# Minibinder mutations against a DUF4156 domain-containing protein

The binder covers an exposed strand edge on the target, a DUF4156 domain-containing protein from Alteromonadales, along with the adjoining sheet face and a neighboring helix. Every structure and outcome here is computed, with predicted complexes and their interfaces standing in for binding measurements.

Target sequence: MHKFRFVALFILMIVGCEDKLPEISTCYGSITEGTIWVSISADNRVSIGDSIFSEQLLNKKYNAVKQTCESVVVIVQAEQLAKHKIVYDTVKLIESLNFKVSH

Starting binder, 91 residues: NFAYNVIELIFYVRGRRARALIYIDEDDPRRVRRIVLRIVRIVFRIMRRLEDYEDLDFDINVDVDDDGIRLYVYIYDDDGNLLDSFTIRLN

Folding the sequences together gives this model.
Amino acid sequence: MHKFRFVALFILMIVGCEDKLPEISTCYGSITEGTIWVSISADNRVSIGDSIFSEQLLNKKYNAVKQTCESVVVIVQAEQLAKHKIVYDTVKLIESLNFKVSH
Amino acid sequence: NFAYNVIELIFYVRGRRARALIYIDEDDPRRVRRIVLRIVRIVFRIMRRLEDYEDLDFDINVDVDDDGIRLYVYIYDDDGNLLDSFTIRLN
């Protein structure tokens, strides 16, 4: 009985892992590069994971990743139908934050 | 000049920054994300070799076919001068 419950939970964990890639990765062990994924949808919504993109949110995520990572990359991935202006403005906002001065 | 699936990367390493524009002809978003993560590691490795440059600009064209993945890499300084270019094969 207990072993059957344990196996069922393990199977559910495996299925859940194949559905999503993390929007943020932090560093541990030999992992030295942190990532932050910024998505721009075809309907022009800008997000980090399930949250609406903002300068404040990006700063918060950067600071969290920087706690464990020496190297951070912000990845802007836009769907093909996203407006050029929104993509351009998002990239310019990220560049303007000048995270490199934090060290 | 933009290719299908254009991705912008902004890298931050201890007072240094790089930007990369990646052009990928691939429709599967999971495969795109895997290729981008491999490129991320390559760019960081190049940044460590070019440590005298505080700002670098990468243009990376990705050719995906049945035989593998090729990266055509162009590296510029912040004045727009070409520093290096080469091809990398990602089996």

Initially, the binder's first strand pairs with target Val72, Val74 and Val76, and its first helix lies over target Trp37, Val73 and Ile75. Each variant carries one new mutation and is compared with the reference, the best design so far.

Variant 1. F11W enlarges a first-strand residue that rests against target Val73. Predicted affinity is much lower. Trp11 still touches Val73, and binder Arg48 gains a salt bridge to target Glu70. These contacts do not explain the drop, though the larger ring may fit poorly.

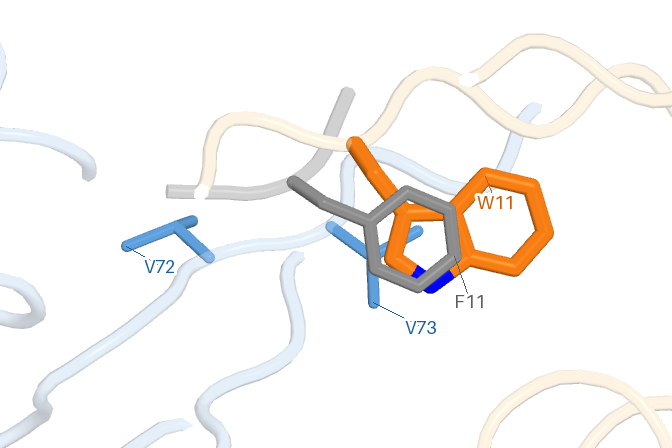
F11W beside target Val72 and Val73, with the old side chain gray, the new one orange and target residues blue. Here and below, any dashes link polar atoms that lie close in one sampled model; the text counts only contacts that most of the models share.

Variant 2. F44N replaces a helix residue that packs against target Glu33, Ser71, Val72 and Val73. The variant ranks worse. Asn44 hydrogen-bonds to target Thr32, Glu33 and Ser71, while binder Leu9 loses target Val73. The short amide's bonds apparently do not make up for the lost packing.

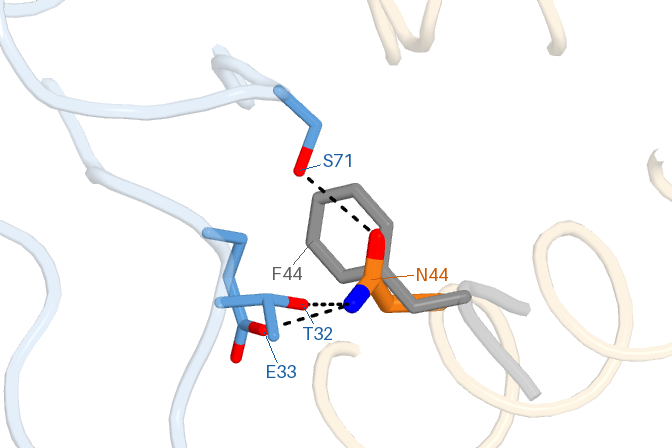
F44N with target Thr32, Glu33 and Ser71.

Variant 3. I10D changes a strand residue whose backbone pairs with target Val74 and whose side chain meets Ile94. Predicted binding is sharply reduced, and the complex cannot be modelled with confidence. Burying a carboxylate on this nonpolar patch, near target Glu95, is probably costly.

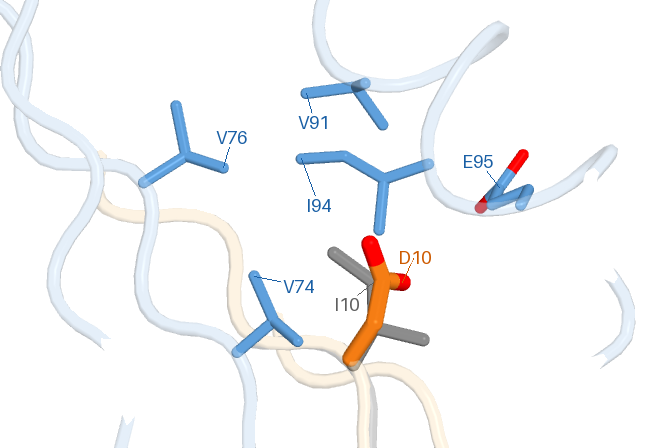
I10D laid onto the reference pose, with target Val74, Val76, Val91, Ile94 and Glu95.

Variant 4. Y12F removes the hydroxyl from a strand residue that touches target Tyr62 and Phe99 and hydrogen-bonds to the backbones of Val72 and Ile94. Predicted affinity is higher, and this becomes the reference. The binder shifts, and Phe12 sits among target Tyr62, Val72, Ile94, Leu97 and Asn98, keeping the Val72 backbone bond. Without the hydroxyl, the ring seems to settle better into this largely hydrophobic pocket.

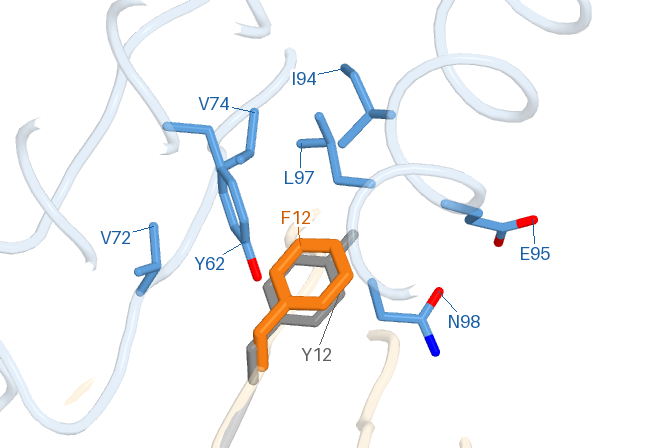
Y12F among target Tyr62, Val72, Ile94, Leu97 and Asn98.

Variant 5. R48L alters a helix residue with no consistent target contact in the reference. It ranks worse. Leu48 makes none either, but the pose moves and binder Phe12 trades target Val72 and Leu97 for Val74. The effect may be indirect, or reflect a lost positive charge near an acidic surface.

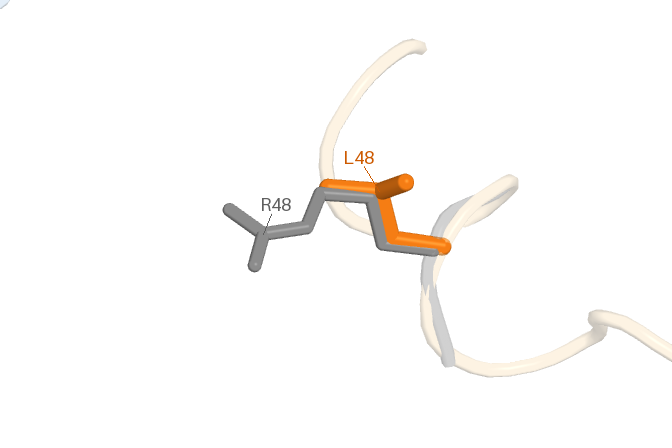
R48L, with no target residue close enough to draw.

Variant 6. I10M puts a flexible chain in place of the branched one that now touches target Ile94 and Glu95. Predicted binding is reduced. Met10 keeps the strand pairing and reaches target Val76, Val91 and Ile94, but binder Phe12 slips off target Leu97. Hydrophobicity alone appears insufficient, and isoleucine's shape probably matters.

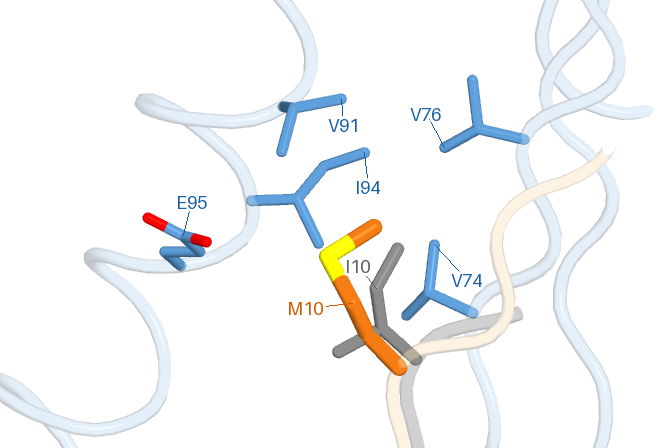
M10 replacing isoleucine (I10M), with target Val74, Val76, Val91, Ile94 and Glu95.

Variant 7. V40W adds bulk where the binder helix meets target Ile31 and Val73. The variant ranks far worse and has no reliable predicted pose. There is probably too little room for an indole between helix and sheet.

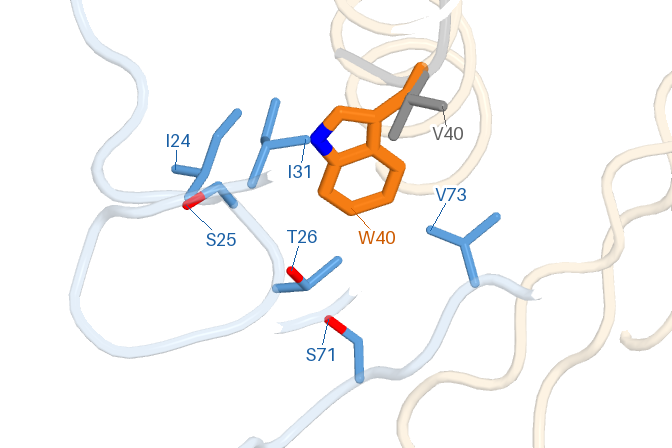
V40W laid onto the reference pose, with target Ile24, Thr26, Ile31, Ser71 and Val73.

Variant 8. F12A removes the ring lying among target Tyr62, Val72, Ile94, Leu97 and Asn98. Predicted affinity falls steeply. Ala12 retains only the Val72 backbone bond and contact with Asn98. A methyl group likely leaves the pocket empty, with no polar bonds to compensate.

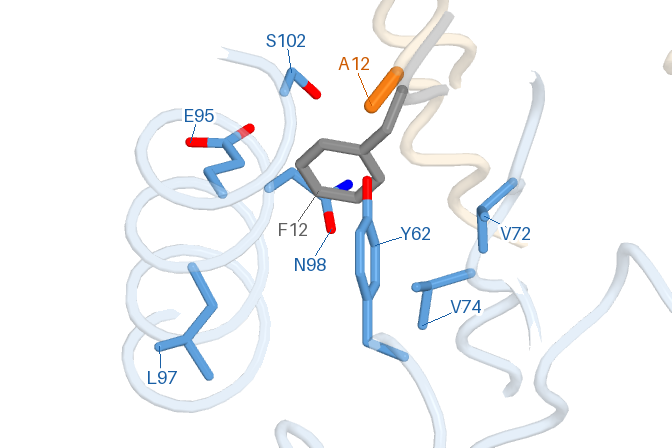
F12A with target Tyr62, Val72, Leu97 and Asn98.

Variant 9. F44W enlarges the helix residue that, in this reference, rests on target Thr26 and Ser71. Predicted affinity is lower. Trp44 touches target Ile24 and Ser71, and the salt bridge from binder Arg14 to target Glu70 disappears. The indole may be too large to sit here without disturbing its surroundings.

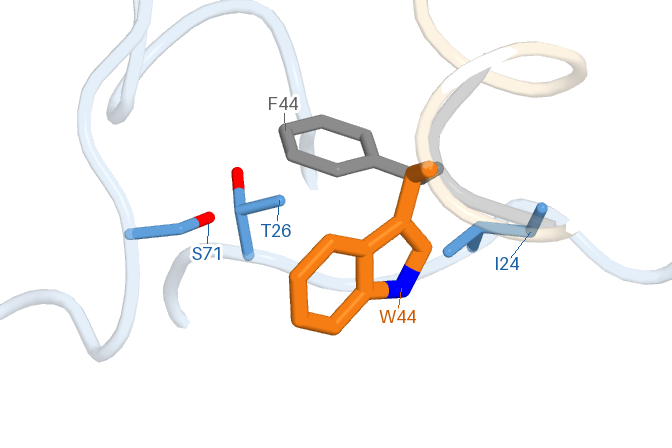
F44W with target Ile24, Thr26 and Ser71.

Variant 10. F44Q swaps the same ring, against target Thr26 and Ser71, for a long amide. Predicted binding is essentially unchanged, and the reference stays. Gln44 hydrogen-bonds to target Ser71 in a shifted pose. This partly polar site evidently does not require a ring. Glutamine's extra reach may explain why it fares better than asparagine, although that was tried in an earlier background.

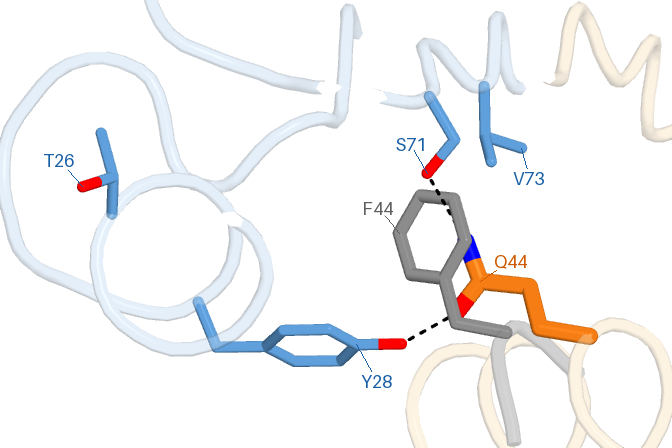
F44Q with target Thr26, Tyr28, Ser71 and Val73.

Variant 11. F12N places a small amide in the pocket lined by target Tyr62, Val72, Ile94, Leu97 and Asn98. It ranks about level with the reference and is not kept. Asn12 hydrogen-bonds to target Tyr62 and Ser102, while the backbones of binder Phe11 and Arg14 gain bonds to target Asn98 and Glu70, respectively. This polar network plausibly offsets the missing ring, as alanine could not.

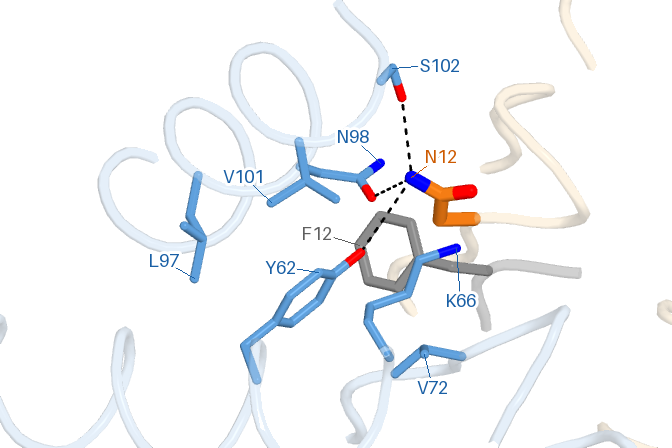
F12N with target Tyr62, Val72, Asn98 and Ser102.

Variant 12. E8A trims a strand residue that pairs with target Val76, touches Val91 and brings its negative charge near Glu95. Predicted affinity stays about the same, so the mutation is not retained. Ala8 keeps only the backbone bond. Relief of repulsion and loss of packing may cancel.

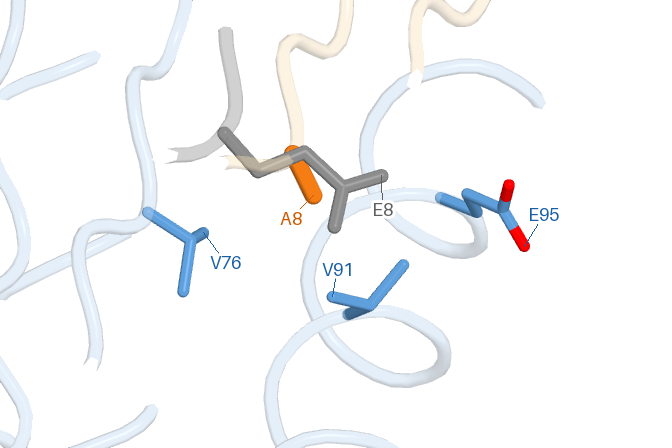
E8A with target Val76, Val91 and Glu95.

Variant 13. L83F changes a residue on the binder's fifth strand that only grazes target Arg5. The ranking hardly moves, and the reference stands. Phe83 has no lasting target contact, suggesting that the position lies outside the working interface.

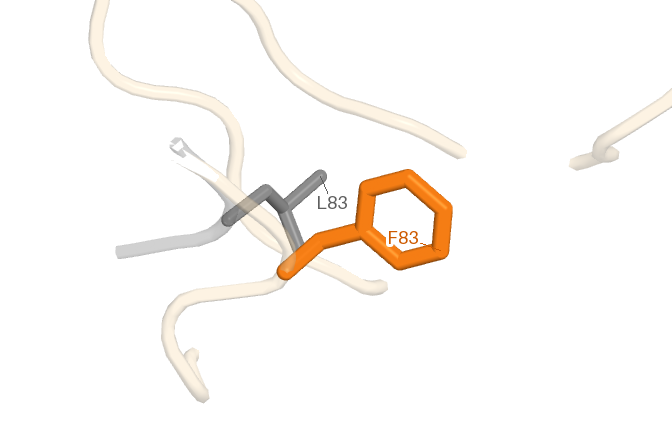
L83F, with no target residue near enough to show.

Variant 14. R14F replaces the loop residue that forms a salt bridge with target Glu70. Predicted binding is reduced. Phe14 lies against Glu70, the pose shifts, and binder Phe12 and Val40 lose target Val72 and Ile31, respectively. A bulky nonpolar ring is probably a poor neighbor for the carboxylate.

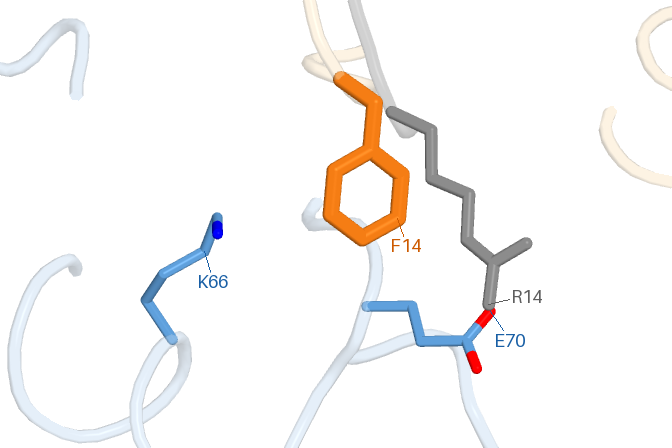
R14F with target Lys66 and Glu70.

Variant 15. I10T keeps a branched side chain against target Ile94 and Glu95 but makes it smaller and more polar. It ranks worse. Thr10 preserves those contacts and the Val74 backbone bond, so the contacts alone give little explanation. Threonine presumably buries less nonpolar surface than isoleucine.

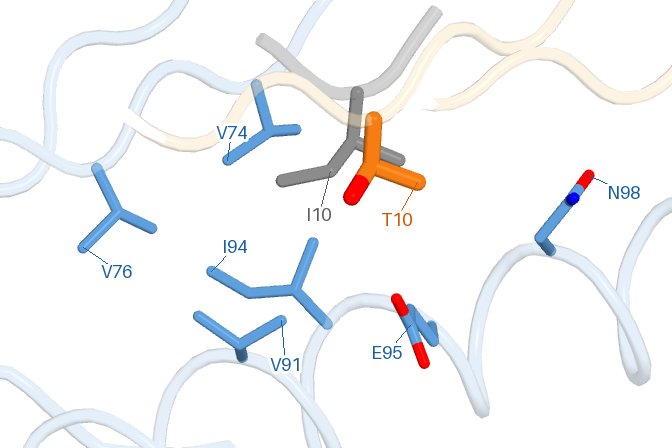
I10T with target Val74, Val76, Val91, Ile94 and Glu95.

Variant 16. E8D shortens the acidic side chain that touches target Val91 and approaches Glu95. Predicted binding is improved, and the mutation joins Y12F in the reference. Asp8 keeps the Val76 backbone bond and Val91 contact without crowding Glu95. In the shifted pose, binder Arg33 also forms a salt bridge with target Glu23. Easing repulsion while preserving packing would explain why aspartate helps where alanine does not.

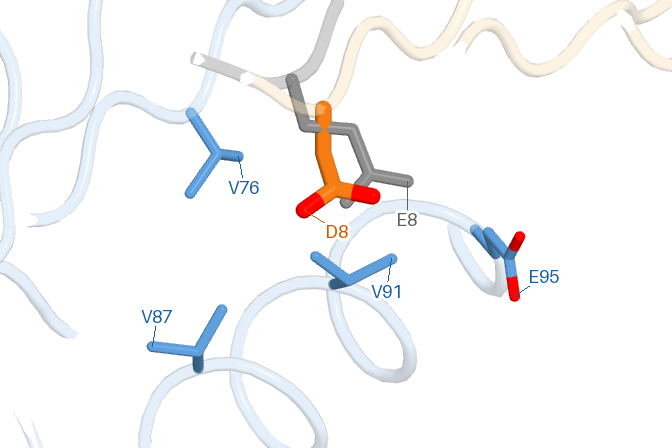
E8D with target Val76, Val87, Val91 and Glu95.

Variant 17. F12Y restores the hydroxyl to the ring now touching target Tyr62, Ile94, Leu97 and Asn98. Predicted affinity is lower. Tyr12 returns to its original arrangement, against target Tyr62 and Phe99 and bonded to the Ile94 backbone. That bond again seems worth less than phenylalanine's fit.

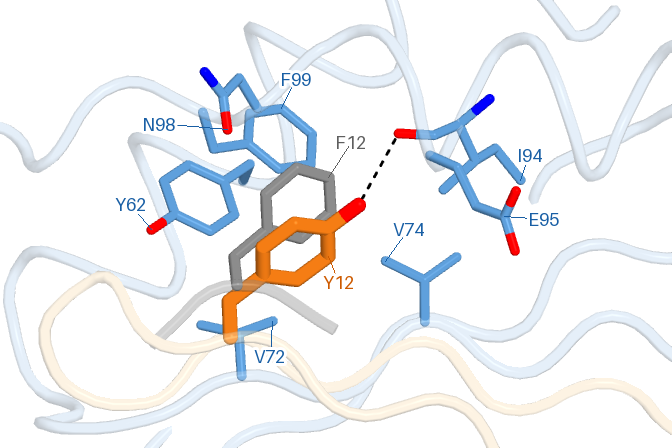
F12Y with target Tyr62, Val72, Ile94 and Phe99.

Variant 18. R14P puts proline in the loop position that forms the salt bridge to target Glu70. The variant ranks better and becomes the reference. Pro14 only brushes target Glu70 and Ser71, but as the binder shifts, its Phe12 gains target Val74 and its Arg19 meets target Glu95. The salt bridge is thus dispensable in the model. Proline may stiffen the end of the strand in a favorable shape, which phenylalanine would not do.

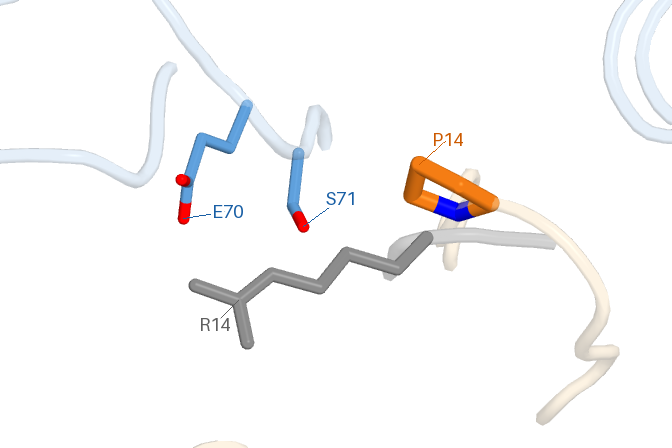
R14P with target Glu70 and Ser71.

The best design overall carries E8D, Y12F and R14P, and ranks far better than the start, with a confidently predicted interface.

Final binder: NFAYNVIDLIFFVPGRRARALIYIDEDDPRRVRRIVLRIVRIVFRIMRRLEDYEDLDFDINVDVDDDGIRLYVYIYDDDGNLLDSFTIRLN

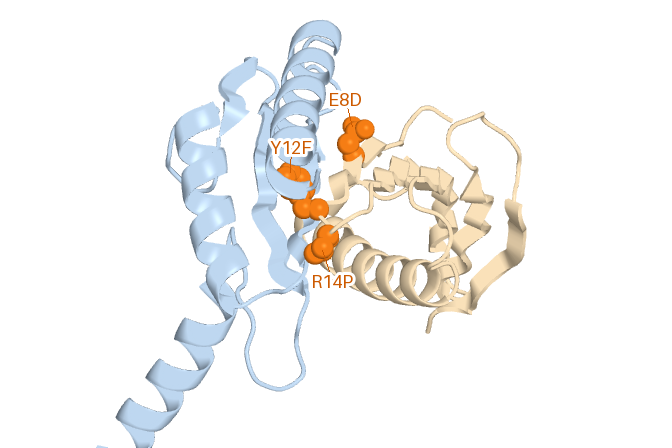
The final complex, with the target pale blue, the binder pale orange and side chains that differ from the start as orange spheres.

The predictions favor a binder strand that pairs through positions 8, 10 and 12 with target Val76, Val74 and Val72. Position 8 does best with a short side chain that still touches target Val91 while keeping negative charge away from Glu95. Position 10 prefers isoleucine to methionine or threonine, and tolerates aspartate least. Position 12 favors phenylalanine in the pocket by target Tyr62, Ile94 and Leu97. Hydrogen-bonding asparagine does about as well there, but tyrosine and especially alanine do worse. In the following loop, proline at 14 is preferred to arginine or phenylalanine.

On the sheet face, the models place binder Leu9, Phe11, Val36, Leu37 and Val40 over target Trp37, Val73 and Ile75. Position 44 accepts phenylalanine or glutamine, with asparagine disfavored. At the rim, binder Arg19, Arg33 and Arg48 pair with target Glu95, Glu23 and Glu33, respectively, though only Arg48 was tested, in a pose without that bridge. The predictions argue against leucine at 48 and against tryptophan at 11, 40 or 44.